Q: A methionine sits just ahead of the target's closing threonine and two glycines, in the site this antibody Fv is modelled against. The target is the molybdopterin synthase sulfur carrier subunit from Alphaproteobacteria.

Target: MKVLYFSWIKDNIGKNEEDLSLNDNIKTISDLINYLITINENYKKAFSDISIIRFSKNMNLVNIDEMIDNDDEIAFFPPMTGG

Starting antibody: VH: QVQLVQSGAEVKKPGSSVKVSCKASGYTSDEYDVEWVRQAPGQGLEWMGIINVQVGVPDYNQRFKGRVTITADESTSTAYMELSSLRSEDTAVYYCARNDVGSPPEETLWGQGTLVTVSS VL: DIVMTQTPLSLSVTPGQPASISCRSSQSLVDSRGITYLHWYLQKPGQSPQLLIYEASNRASGVPDRFSGSGSGTDFTLKISRVEAEDVGVYYCMQALEDRHTFGQGTKLEIK

Modelled complex:
């Protein structure tokens, strides 16, 4: 799966994209976030407040409980009108 | 100085489509949102939808239910709103607004508006 | 969607007198960081909307100090301490907490 990071999420993590292979325990965006938080402190900081993060699967806005698989492209980005 | 310039007024027949452009000129950020708002004659402002231009992901007012398509071309700093299956009640001035990510709300820019008239 | 309700929908004010416009949201407009996503716009006749007040109480650049915003949570007020002829137009509150923004119905201000 491809994961894309935008704005301050990208700045915290230090990369704009990465490729990941999902194991059987990662079935939703929530599961993916829980995995990403374990990578290092920069990921943990980036995902510390989920209420100000938006998600897309294959260019579609989705909720945190959306099902995902290894073919998907997932993006994490700020609310579209944070101001 | 950044400015938003919208395409010119259009007269359309019922059942057709219109595509309004919104071009930023001058210095531009690559992380911004563009939203679309319309106003029918004598009526209030109606929010239509928004796009995060860098991500390319739109969100829409459900009242338009598949009639509105919002897109962006990052290479030309231009956003588009297309409204299909036009009806006479779609006669309105259509505005775009742009907010750069991380900028305060007071720096939001508005286009000049585009009159779309739907008549037979 | 968050519903925004303005009262009154129309005001007729003698020049130099105060005016007050109320806006109520169907849910709190405060995010997890404590920021209130309530904005006030003025649309003068024949013009695009212009920002007056952002985040409930902050005046936008160039807005005279006779304009003030207050409130929190779900109840908000725009006040004009002394109405002037240039203040005519339609005033809108708008929430930007959710990506799907919503406007109030508008309040038309006229000089009588």
């Amino acid at each position: 799966m491809k994961v894309l990071y935008f704005s301050w999420i990208k700045d915290n993590i230090g990369k704009n994209e990465e490729d990941l292979s999902l194991n059987d325990n990662i079935k939703t965006i929530s599961d993916l976030i829980n995995y990403l938080i374990t990578i290092n402190e920069n990921y943990k900081k980036a995902f510390s407040d989920i209420s100000i993060i938006r998600f897309s699967k294959n260019m579609n806005l989705v909720n945190i409980d959306e099902m995902i698989d290894n073919d998907d492209e997932i993006a994490f980005f700020p609310p579209m009108t944070g101001g | 100085q950044v400015q938003l310039v919208q395409s010119g007024a259009e007269v359309k027949k019922p059942g057709s489509s219109v595509k309004v452009s919104c071009k930023a000129s001058g210095y531009t950020s690559d992380e911004y949102d563009v939203e679309w708002v319309r106003q029918a004659p004598g009526q209030g402002l109606e929010w239509m939808g928004i796009i995060n231009v860098q991500v390319g992901v739109p969100d829409y007012n459900q009242r338009f239910k598949g009639r509105v398509t919002i897109t962006a071309d990052e290479s030309t700093s231009t956003a588009y709103m297309e409204l299909s299956s036009l009806r006479s009640e779609d006669t309105a001035v259509y505005y775009c607004a742009r907010n750069d990510v991380g900028s305060p709300p007071e720096e939001t820019l508005w286009g000049q508006g585009t009159l779309v008239t739907v008549s037979s | 969607d968050i519903v925004m309700t303005q009262t009154p929908l129309s005001l007729s004010v003698t020049p130099g007198q105060p005016a007050s416009i109320s806006c109520r949201s169907s849910q709190s407009l405060v995010d997890s960081r404590g920021i209130t996503y309530l904005h006030w716009y003025l649309q003068k006749p024949g013009q695009s909307p212009q920002l007056l007040i952002y985040e409930a109480s902050n005046r936008a650049s160039g807005v005279p100090d006779r304009f003030s915003g207050s409130g929190s949570g779900t109840d908000f007020t725009l006040k004009i301490s002394r109405v002037e002829a240039e203040d005519v137009g339609v005033y809108y509150c708008m929430q930007a907490l959710e990506d799907r923004h919503t406007f109030g119905q508008g309040t038309k201000l006229e000089i009588k």

With each chain numbered sequentially, where do they meet?

A: Heavy-chain CDR-H2 covers that methionine, target Met80, along with target Phe6, Leu61 and Phe77. The light chain reaches target Ile52, Arg54 and the tail ending at Gly83. All structures and binding changes here are computed, not measured.

Q: Heavy-chain Val57 in CDR-H2 rests against target Met59, Leu61 and Phe77. Does Val57→Tyr weaken or strengthen the grip?

A: It greatly weakens the predicted grip. No reliable pose emerges, so crowding by the larger ring is only a guess.

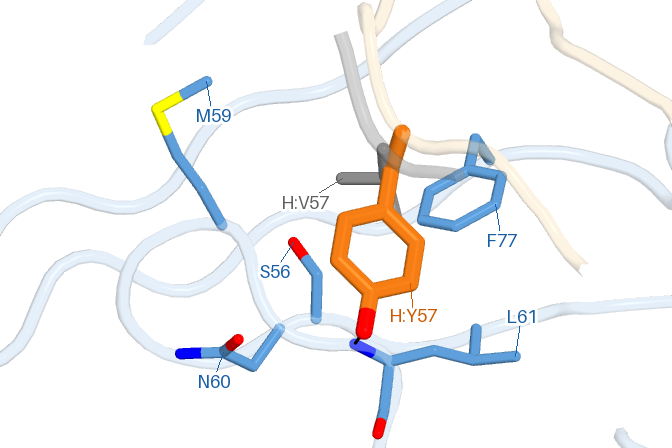
Heavy-chain Val57→Tyr near target Met59, Leu61 and Phe77, with the old side chain gray, the new orange and the target blue. Throughout, dashed lines are the polar contacts of just the one model drawn; some don't hold up in repeat predictions, and the text doesn't count them.

Q: Heavy-chain Gly102 in CDR-H3 has no consistent contact. Is Gly102→Asp predicted to strengthen or weaken binding?

A: Neither; predicted binding stays about the same, so the start stands. The aspartate hydrogen-bonds to target Ser7, perhaps only repaying the cost of shedding water.

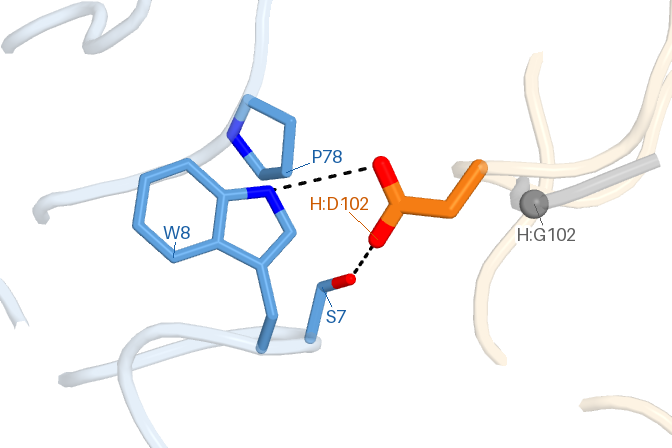
Heavy-chain Gly102→Asp near target Ser7, Trp8 and Pro78.

Q: Heavy-chain Asn52 in CDR-H2 touches target Met80. Does heavy-chain Asn52→Phe + Gly102→Asp hold on as well as before?

A: Yes, and better in the prediction, making it the running best. Phe52 lies against target Leu61 and Phe77, while Asp102 grazes target Trp8. Since the aspartate alone changes little, the ring meeting a hydrophobic patch probably supplies the gain.

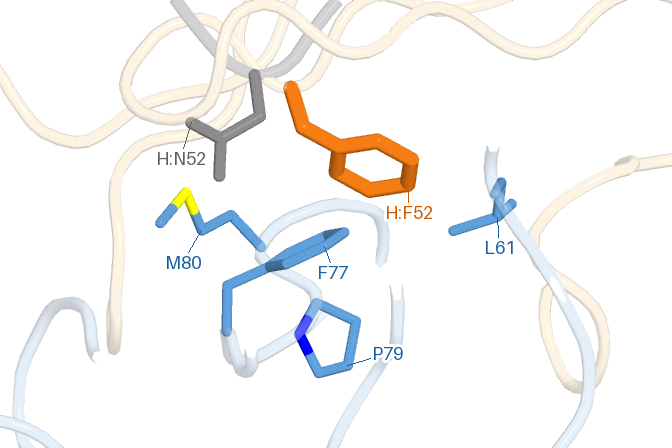
Heavy-chain Asn52→Phe near target Leu61, Phe77 and Met80.

Q: Heavy-chain Val55 in CDR-H2 contacts target Phe6 and Phe77. Does Val55→Ala give better affinity than the running best?

A: Yes, better predicted affinity, and it is kept. Alanine retains target Phe6, while heavy-chain Phe52 trades target Leu61 for Phe6 and Met80. A smaller neighbour may let the ring settle.

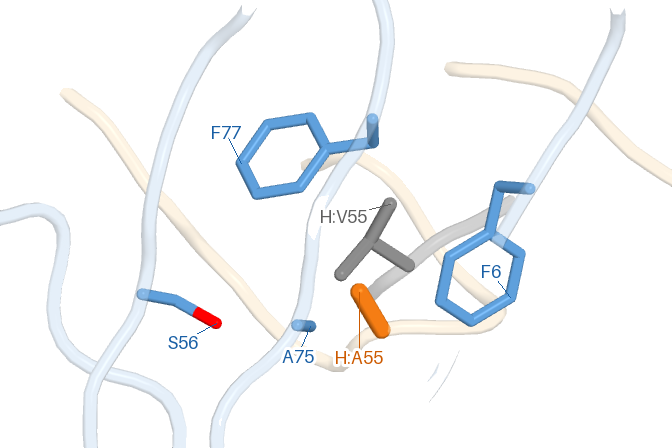
Heavy-chain Val55→Ala near target Phe6 and Phe77.

Q: Heavy-chain Ile51 grazes target Met80. Light-chain Asp99 in CDR-L3 forms a salt bridge with target Arg54 and hydrogen-bonds to the target Met80 backbone. What does heavy-chain Ile51→Ala + light-chain Asp99→Tyr do to the grip?

A: The modelled grip weakens sharply, with no trustworthy pose. Losing the charge pair is a plausible cause, though the alanine could also undermine CDR-H2.

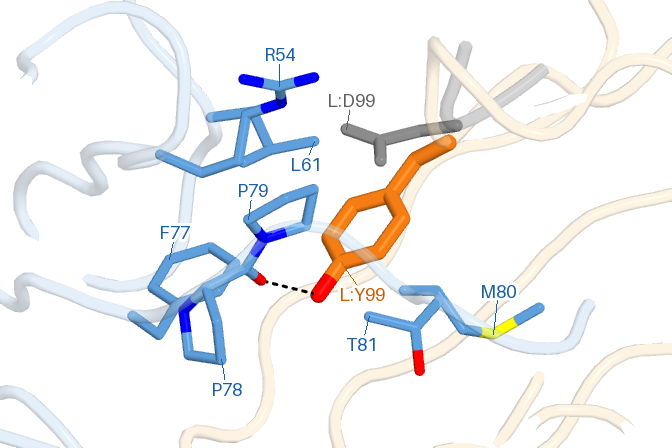
Light-chain Asp99→Tyr near target Arg54 and Met80.

Q: Heavy-chain Pro58 in CDR-H2 skims target Met59 and Leu61. Is Pro58→Ala predicted to strengthen or weaken binding?

A: It is predicted to strengthen it and carries forward. Alanine makes no lasting contact, and heavy-chain Val57 leaves target Ser56, so the contacts do not explain the gain.

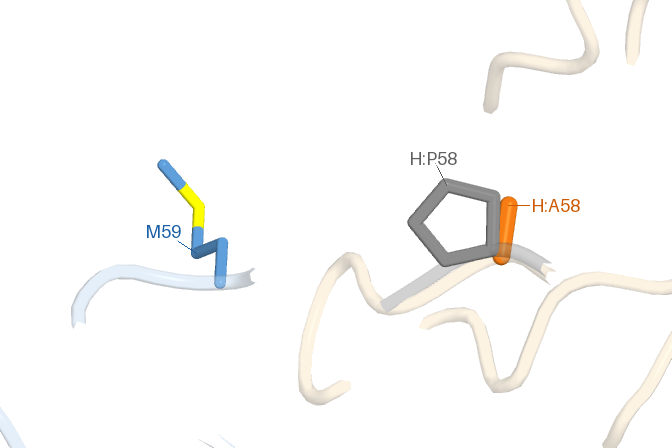
Heavy-chain Pro58→Ala near target Met59.

Q: Heavy-chain Ser103 in CDR-H3 has no regular target partner. Does Ser103→Pro hold on as well?

A: About as well, by prediction, and it is not adopted. Proline also finds no partner, and a new hydrogen bond from light-chain His39 to the target Thr81 backbone brings no evident benefit.

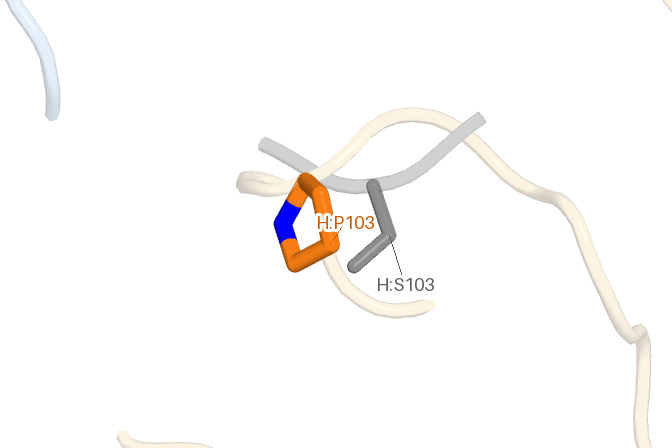
Heavy-chain Ser103→Pro, with no target residue close enough to draw.

Q: Heavy-chain Phe52 sits among target Phe6, Phe77 and Met80, and heavy-chain Ala55 touches target Phe6. Does Phe52→Tyr + Ala55→Ser improve affinity?

A: No, predicted affinity is far poorer. The contacts persist, and tyrosine adds target Pro78. Burying hydroxyls against this oily patch may be costly, though either mutation could be responsible.

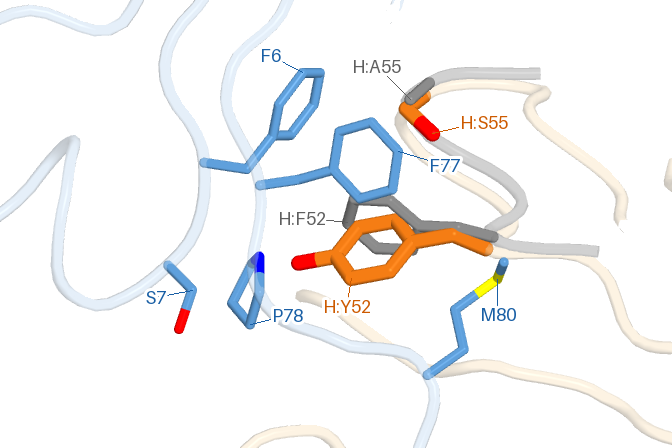
Heavy-chain Phe52→Tyr + Ala55→Ser near target Phe6, Phe77 and Met80.

Q: Heavy-chain Val101 brushes target Ser7 and Pro78; light-chain Arg33 and Ala96 contact target Ile52 and Thr81, respectively. Does heavy-chain Val101→Ile + light-chain Arg33→Ser + light-chain Ala96→Leu tighten or loosen the grip?

A: It loosens the predicted grip. The isoleucine reaches target Met80, but the serine loses contact and the leucine only skims target Gly82. The pose shifts, breaking the salt bridge between heavy-chain Glu31 and target Lys10, which may contribute.

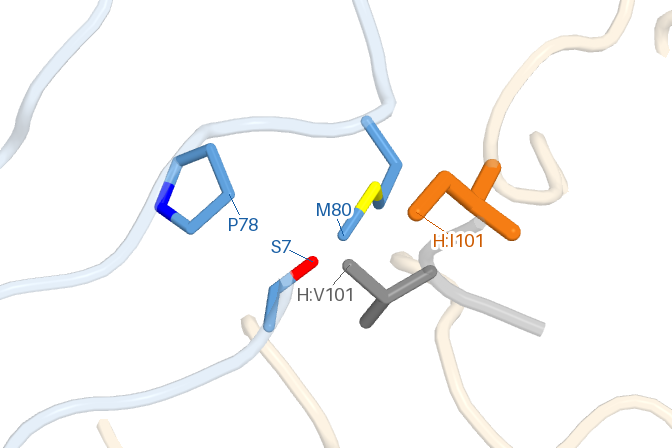
Heavy-chain Val101→Ile near target Ser7, Pro78 and Met80.

Q: Is light-chain Arg33→Ile alone, replacing that CDR-L1 contact with target Ile52, predicted to strengthen or weaken binding?

A: It is predicted to weaken it. The new side chain finds no stable contact, the pose moves, and heavy-chain Glu31 again loses target Lys10. Arginine's reach may help keep the antibody aligned.

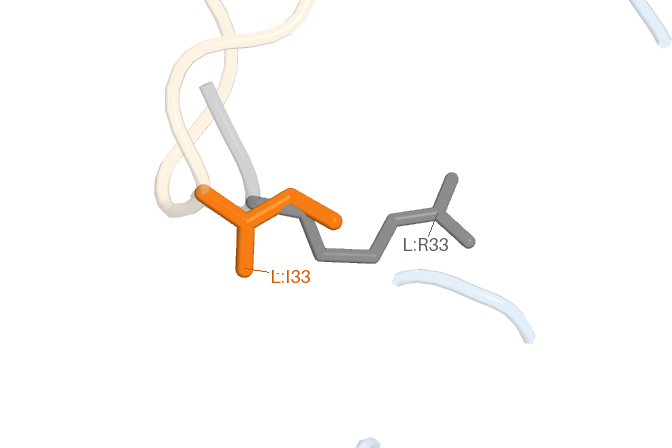
Light-chain Arg33→Ile, with the old binder laid onto the new pose and no target residue close enough to draw.

Q: In CDR-H3, heavy-chain Asn99 touches target Gly82 and hydrogen-bonds to the target Gly83 backbone, while heavy-chain Glu107 has no steady partner. Does Asn99→His + Glu107→Pro hold on as well?

A: No, it is expected to hold less well. Histidine meets target Met80 and Thr81 in a shifted pose that loses the same salt bridge. Either the ring's bulk or proline's rigidity might displace the loop.

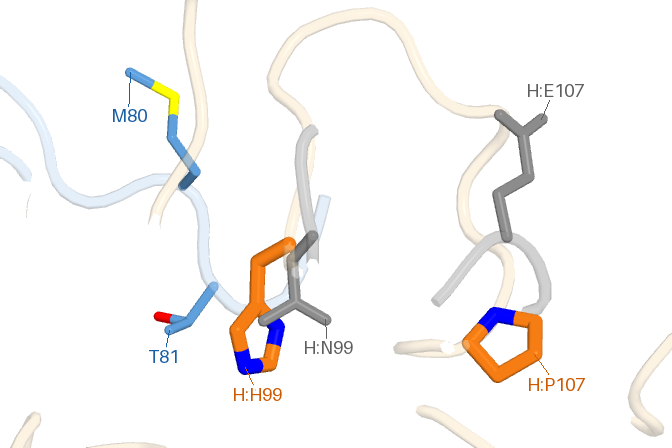
Heavy-chain Asn99→His + Glu107→Pro near target Met80 and Thr81, with the old binder laid onto the new pose.

Q: Heavy-chain Phe52 fills the hydrophobic patch, heavy-chain Val101 brushes target Ser7 and Pro78, and heavy-chain Pro105 grazes target Gly83. Does Phe52→Met + Val101→Asn + Pro105→Asn improve on the running best's affinity?

A: No, computed affinity is much poorer. Methionine keeps target Phe6 and Met80 but loses Phe77, and neither asparagine makes a firm contact. The missing ring is a likely contributor, though this trial does not isolate it.

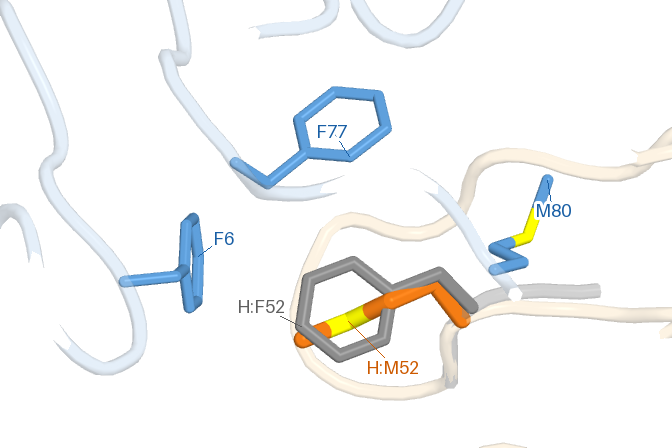
Heavy-chain Phe52→Met near target Phe6, Phe77 and Met80.

Q: With heavy-chain Asn99 holding the target's terminal glycines and light-chain Arg33 on target Ile52, does Asn99→Phe + Arg33→Phe weaken or strengthen the grip?

A: It weakens the modelled grip severely. The heavy-chain ring meets target Met80 and Thr81, and the light-chain ring meets target Asp49. Hydrogen bonds to target Gly83, Ser7 and Ser51 disappear, and the new packing apparently cannot compensate.

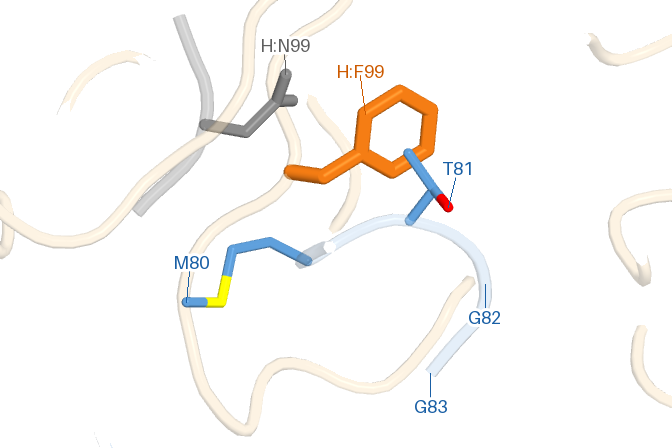
Heavy-chain Asn99→Phe near target Met80, Thr81, Gly82 and Gly83.

Q: Light-chain Tyr37 in CDR-L1 touches target Thr81, with heavy-chain Phe52 in the patch and heavy-chain Pro105 near target Gly83. What is predicted for heavy-chain Phe52→Leu + heavy-chain Pro105→Val + light-chain Tyr37→Trp?

A: Weaker predicted binding. Tryptophan keeps target Thr81 and valine gains target Gly82, but leucine misses target Phe6. It may cover the patch less fully than a flat ring, although the other mutations could matter too.

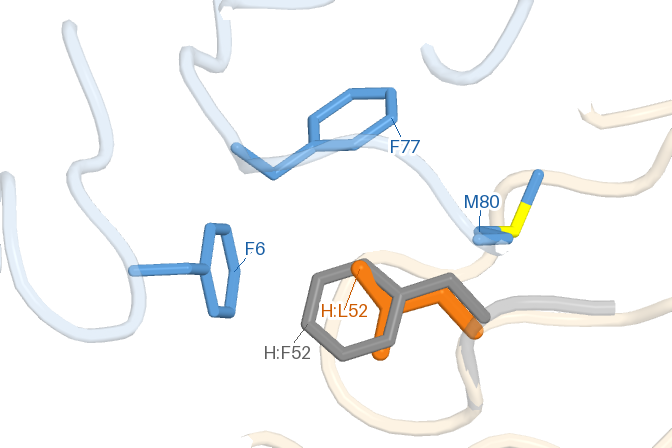
Heavy-chain Phe52→Leu near target Phe6, Phe77 and Met80.

Q: Heavy-chain Phe52 and Ala55 share target Phe6, and light-chain Leu97 skims target Arg54 and Thr81. Does Phe52→Gly + Ala55→Gly + Leu97→Val hold on as well?

A: No, its predicted hold is far weaker. Of the three, only heavy-chain Gly52 even grazes the target, at Met80. The glycines probably leave the patch uncovered and loosen CDR-H2.

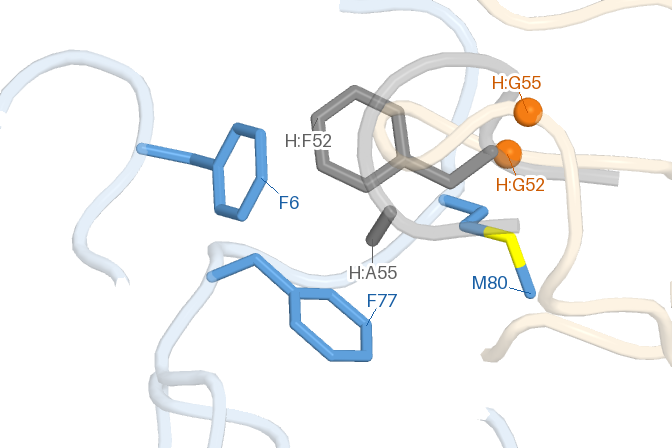
Heavy-chain Phe52→Gly + Ala55→Gly near target Phe6, Phe77 and Met80.

Q: Heavy-chain Gln54 touches target Phe6, heavy-chain Asn99 holds the tail, and light-chain Asp31 brushes target Ile52. Does Gln54→Gly + Asn99→Ser + Asp31→Arg give better affinity?

A: No, far poorer predicted affinity. The shortened heavy-chain residues keep only faint contacts, and the arginine lands near target Arg54. Lost packing and repulsion between positive charges could both contribute.

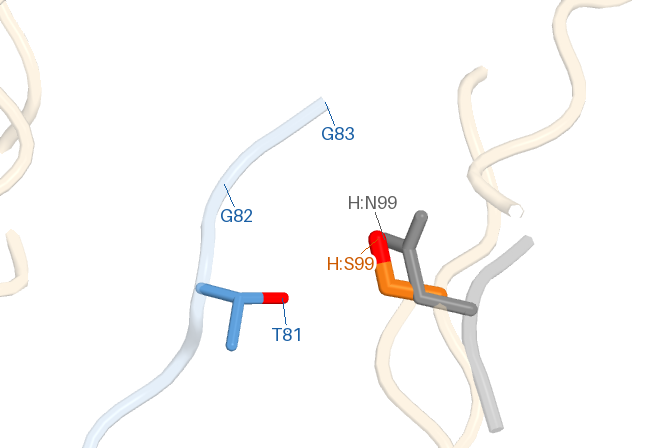
Heavy-chain Asn99→Ser near target Thr81, Gly82 and Gly83.

Q: Heavy-chain Asn99 and light-chain Tyr37 contact the tail, and light-chain Asp99 pairs with target Arg54. How does heavy-chain Asn99→His + light-chain Tyr37→Leu + light-chain Asp99→Asn affect the grip?

A: The predicted grip is much weaker. In a shifted pose, histidine meets target Met80 and Thr81, leucine only grazes target Gly82, and the new asparagine hydrogen-bonds to target Arg54. A neutral amide may be a poor substitute for the charge, but the effects are not separable.

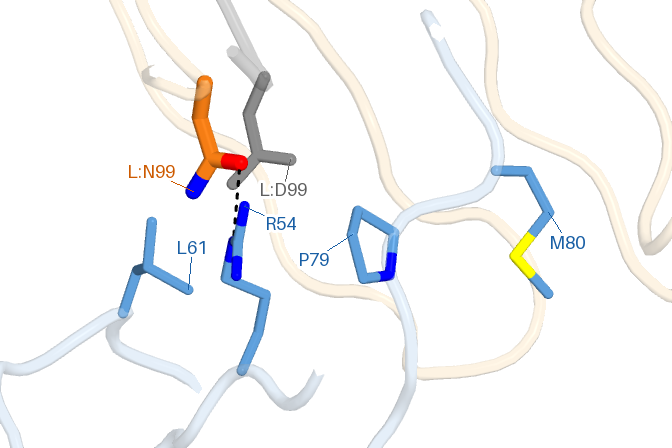
Light-chain Asp99→Asn near target Arg54 and Met80.

Q: In CDR-H1, heavy-chain Ser29 has no stable contact, while heavy-chain Asp33 skims target Met80, Thr81 and Gly82. Heavy-chain Asn99 still holds the terminal glycines. Is Ser29→Ala + Asp33→Thr + Asn99→His predicted to strengthen or weaken binding?

A: It is predicted to strengthen it and becomes the running best. Threonine rests against target Met80, histidine stays on target Gly82, and heavy-chain Phe52 adds target Pro78; alanine has no partner. Threonine's methyl plausibly suits methionine better than a carboxylate does, but no single mutation can take the credit.

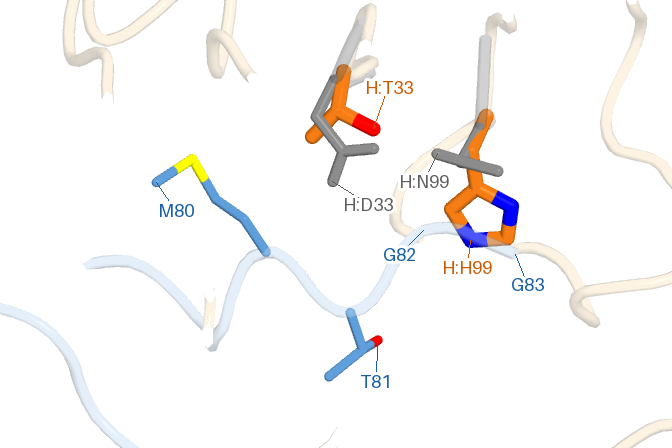
Heavy-chain Asp33→Thr + Asn99→His near target Met80, Thr81, Gly82 and Gly83.

Q: Which design is best overall?

A: That one, predicted to bind far better than the start, with a confidently modelled interface. It carries heavy-chain Ser29→Ala + Asp33→Thr + Asn52→Phe + Val55→Ala + Pro58→Ala + Asn99→His + Gly102→Asp.

Final antibody: VH: QVQLVQSGAEVKKPGSSVKVSCKASGYTADEYTVEWVRQAPGQGLEWMGIIFVQAGVADYNQRFKGRVTITADESTSTAYMELSSLRSEDTAVYYCARHDVDSPPEETLWGQGTLVTVSS VL: DIVMTQTPLSLSVTPGQPASISCRSSQSLVDSRGITYLHWYLQKPGQSPQLLIYEASNRASGVPDRFSGSGSGTDFTLKISRVEAEDVGVYYCMQALEDRHTFGQGTKLEIK

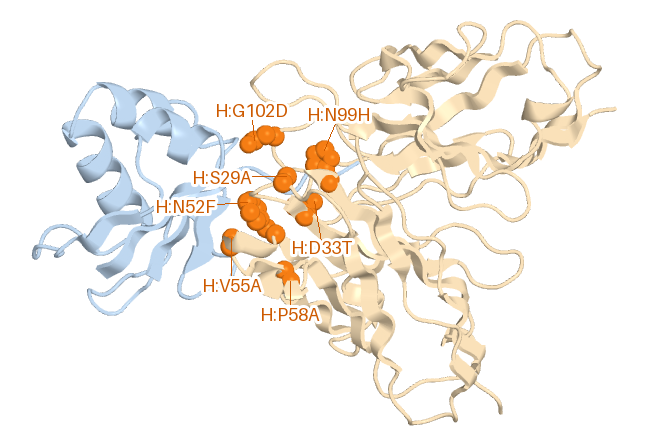
The final complex, with the target pale blue, the binder pale orange and side chains that differ from the start as orange spheres.

Q: What does this target want from a binder?

A: The predictions favor a closely fitted hydrophobic surface over target Phe6, Phe77 and Met80. On the heavy chain, that means phenylalanine at 52, a small alanine at 55 and valine rather than tyrosine at 57. Heavy-chain Ala58 helps for unclear reasons. Along the tail, heavy-chain Thr33 and His99 are favored together with Ala29, although that histidine fares poorly in other combinations.

Around this core, the predictions favor keeping acidic light-chain Asp99 opposite target Arg54, acidic heavy-chain Glu31 opposite target Lys10, and long light-chain Arg33 against target Ile52. Mostly on the evidence of combined mutations, they disfavor hydroxyls or glycines at heavy-chain 52 and 55, positive charge near target Arg54, and changes that shift the pose.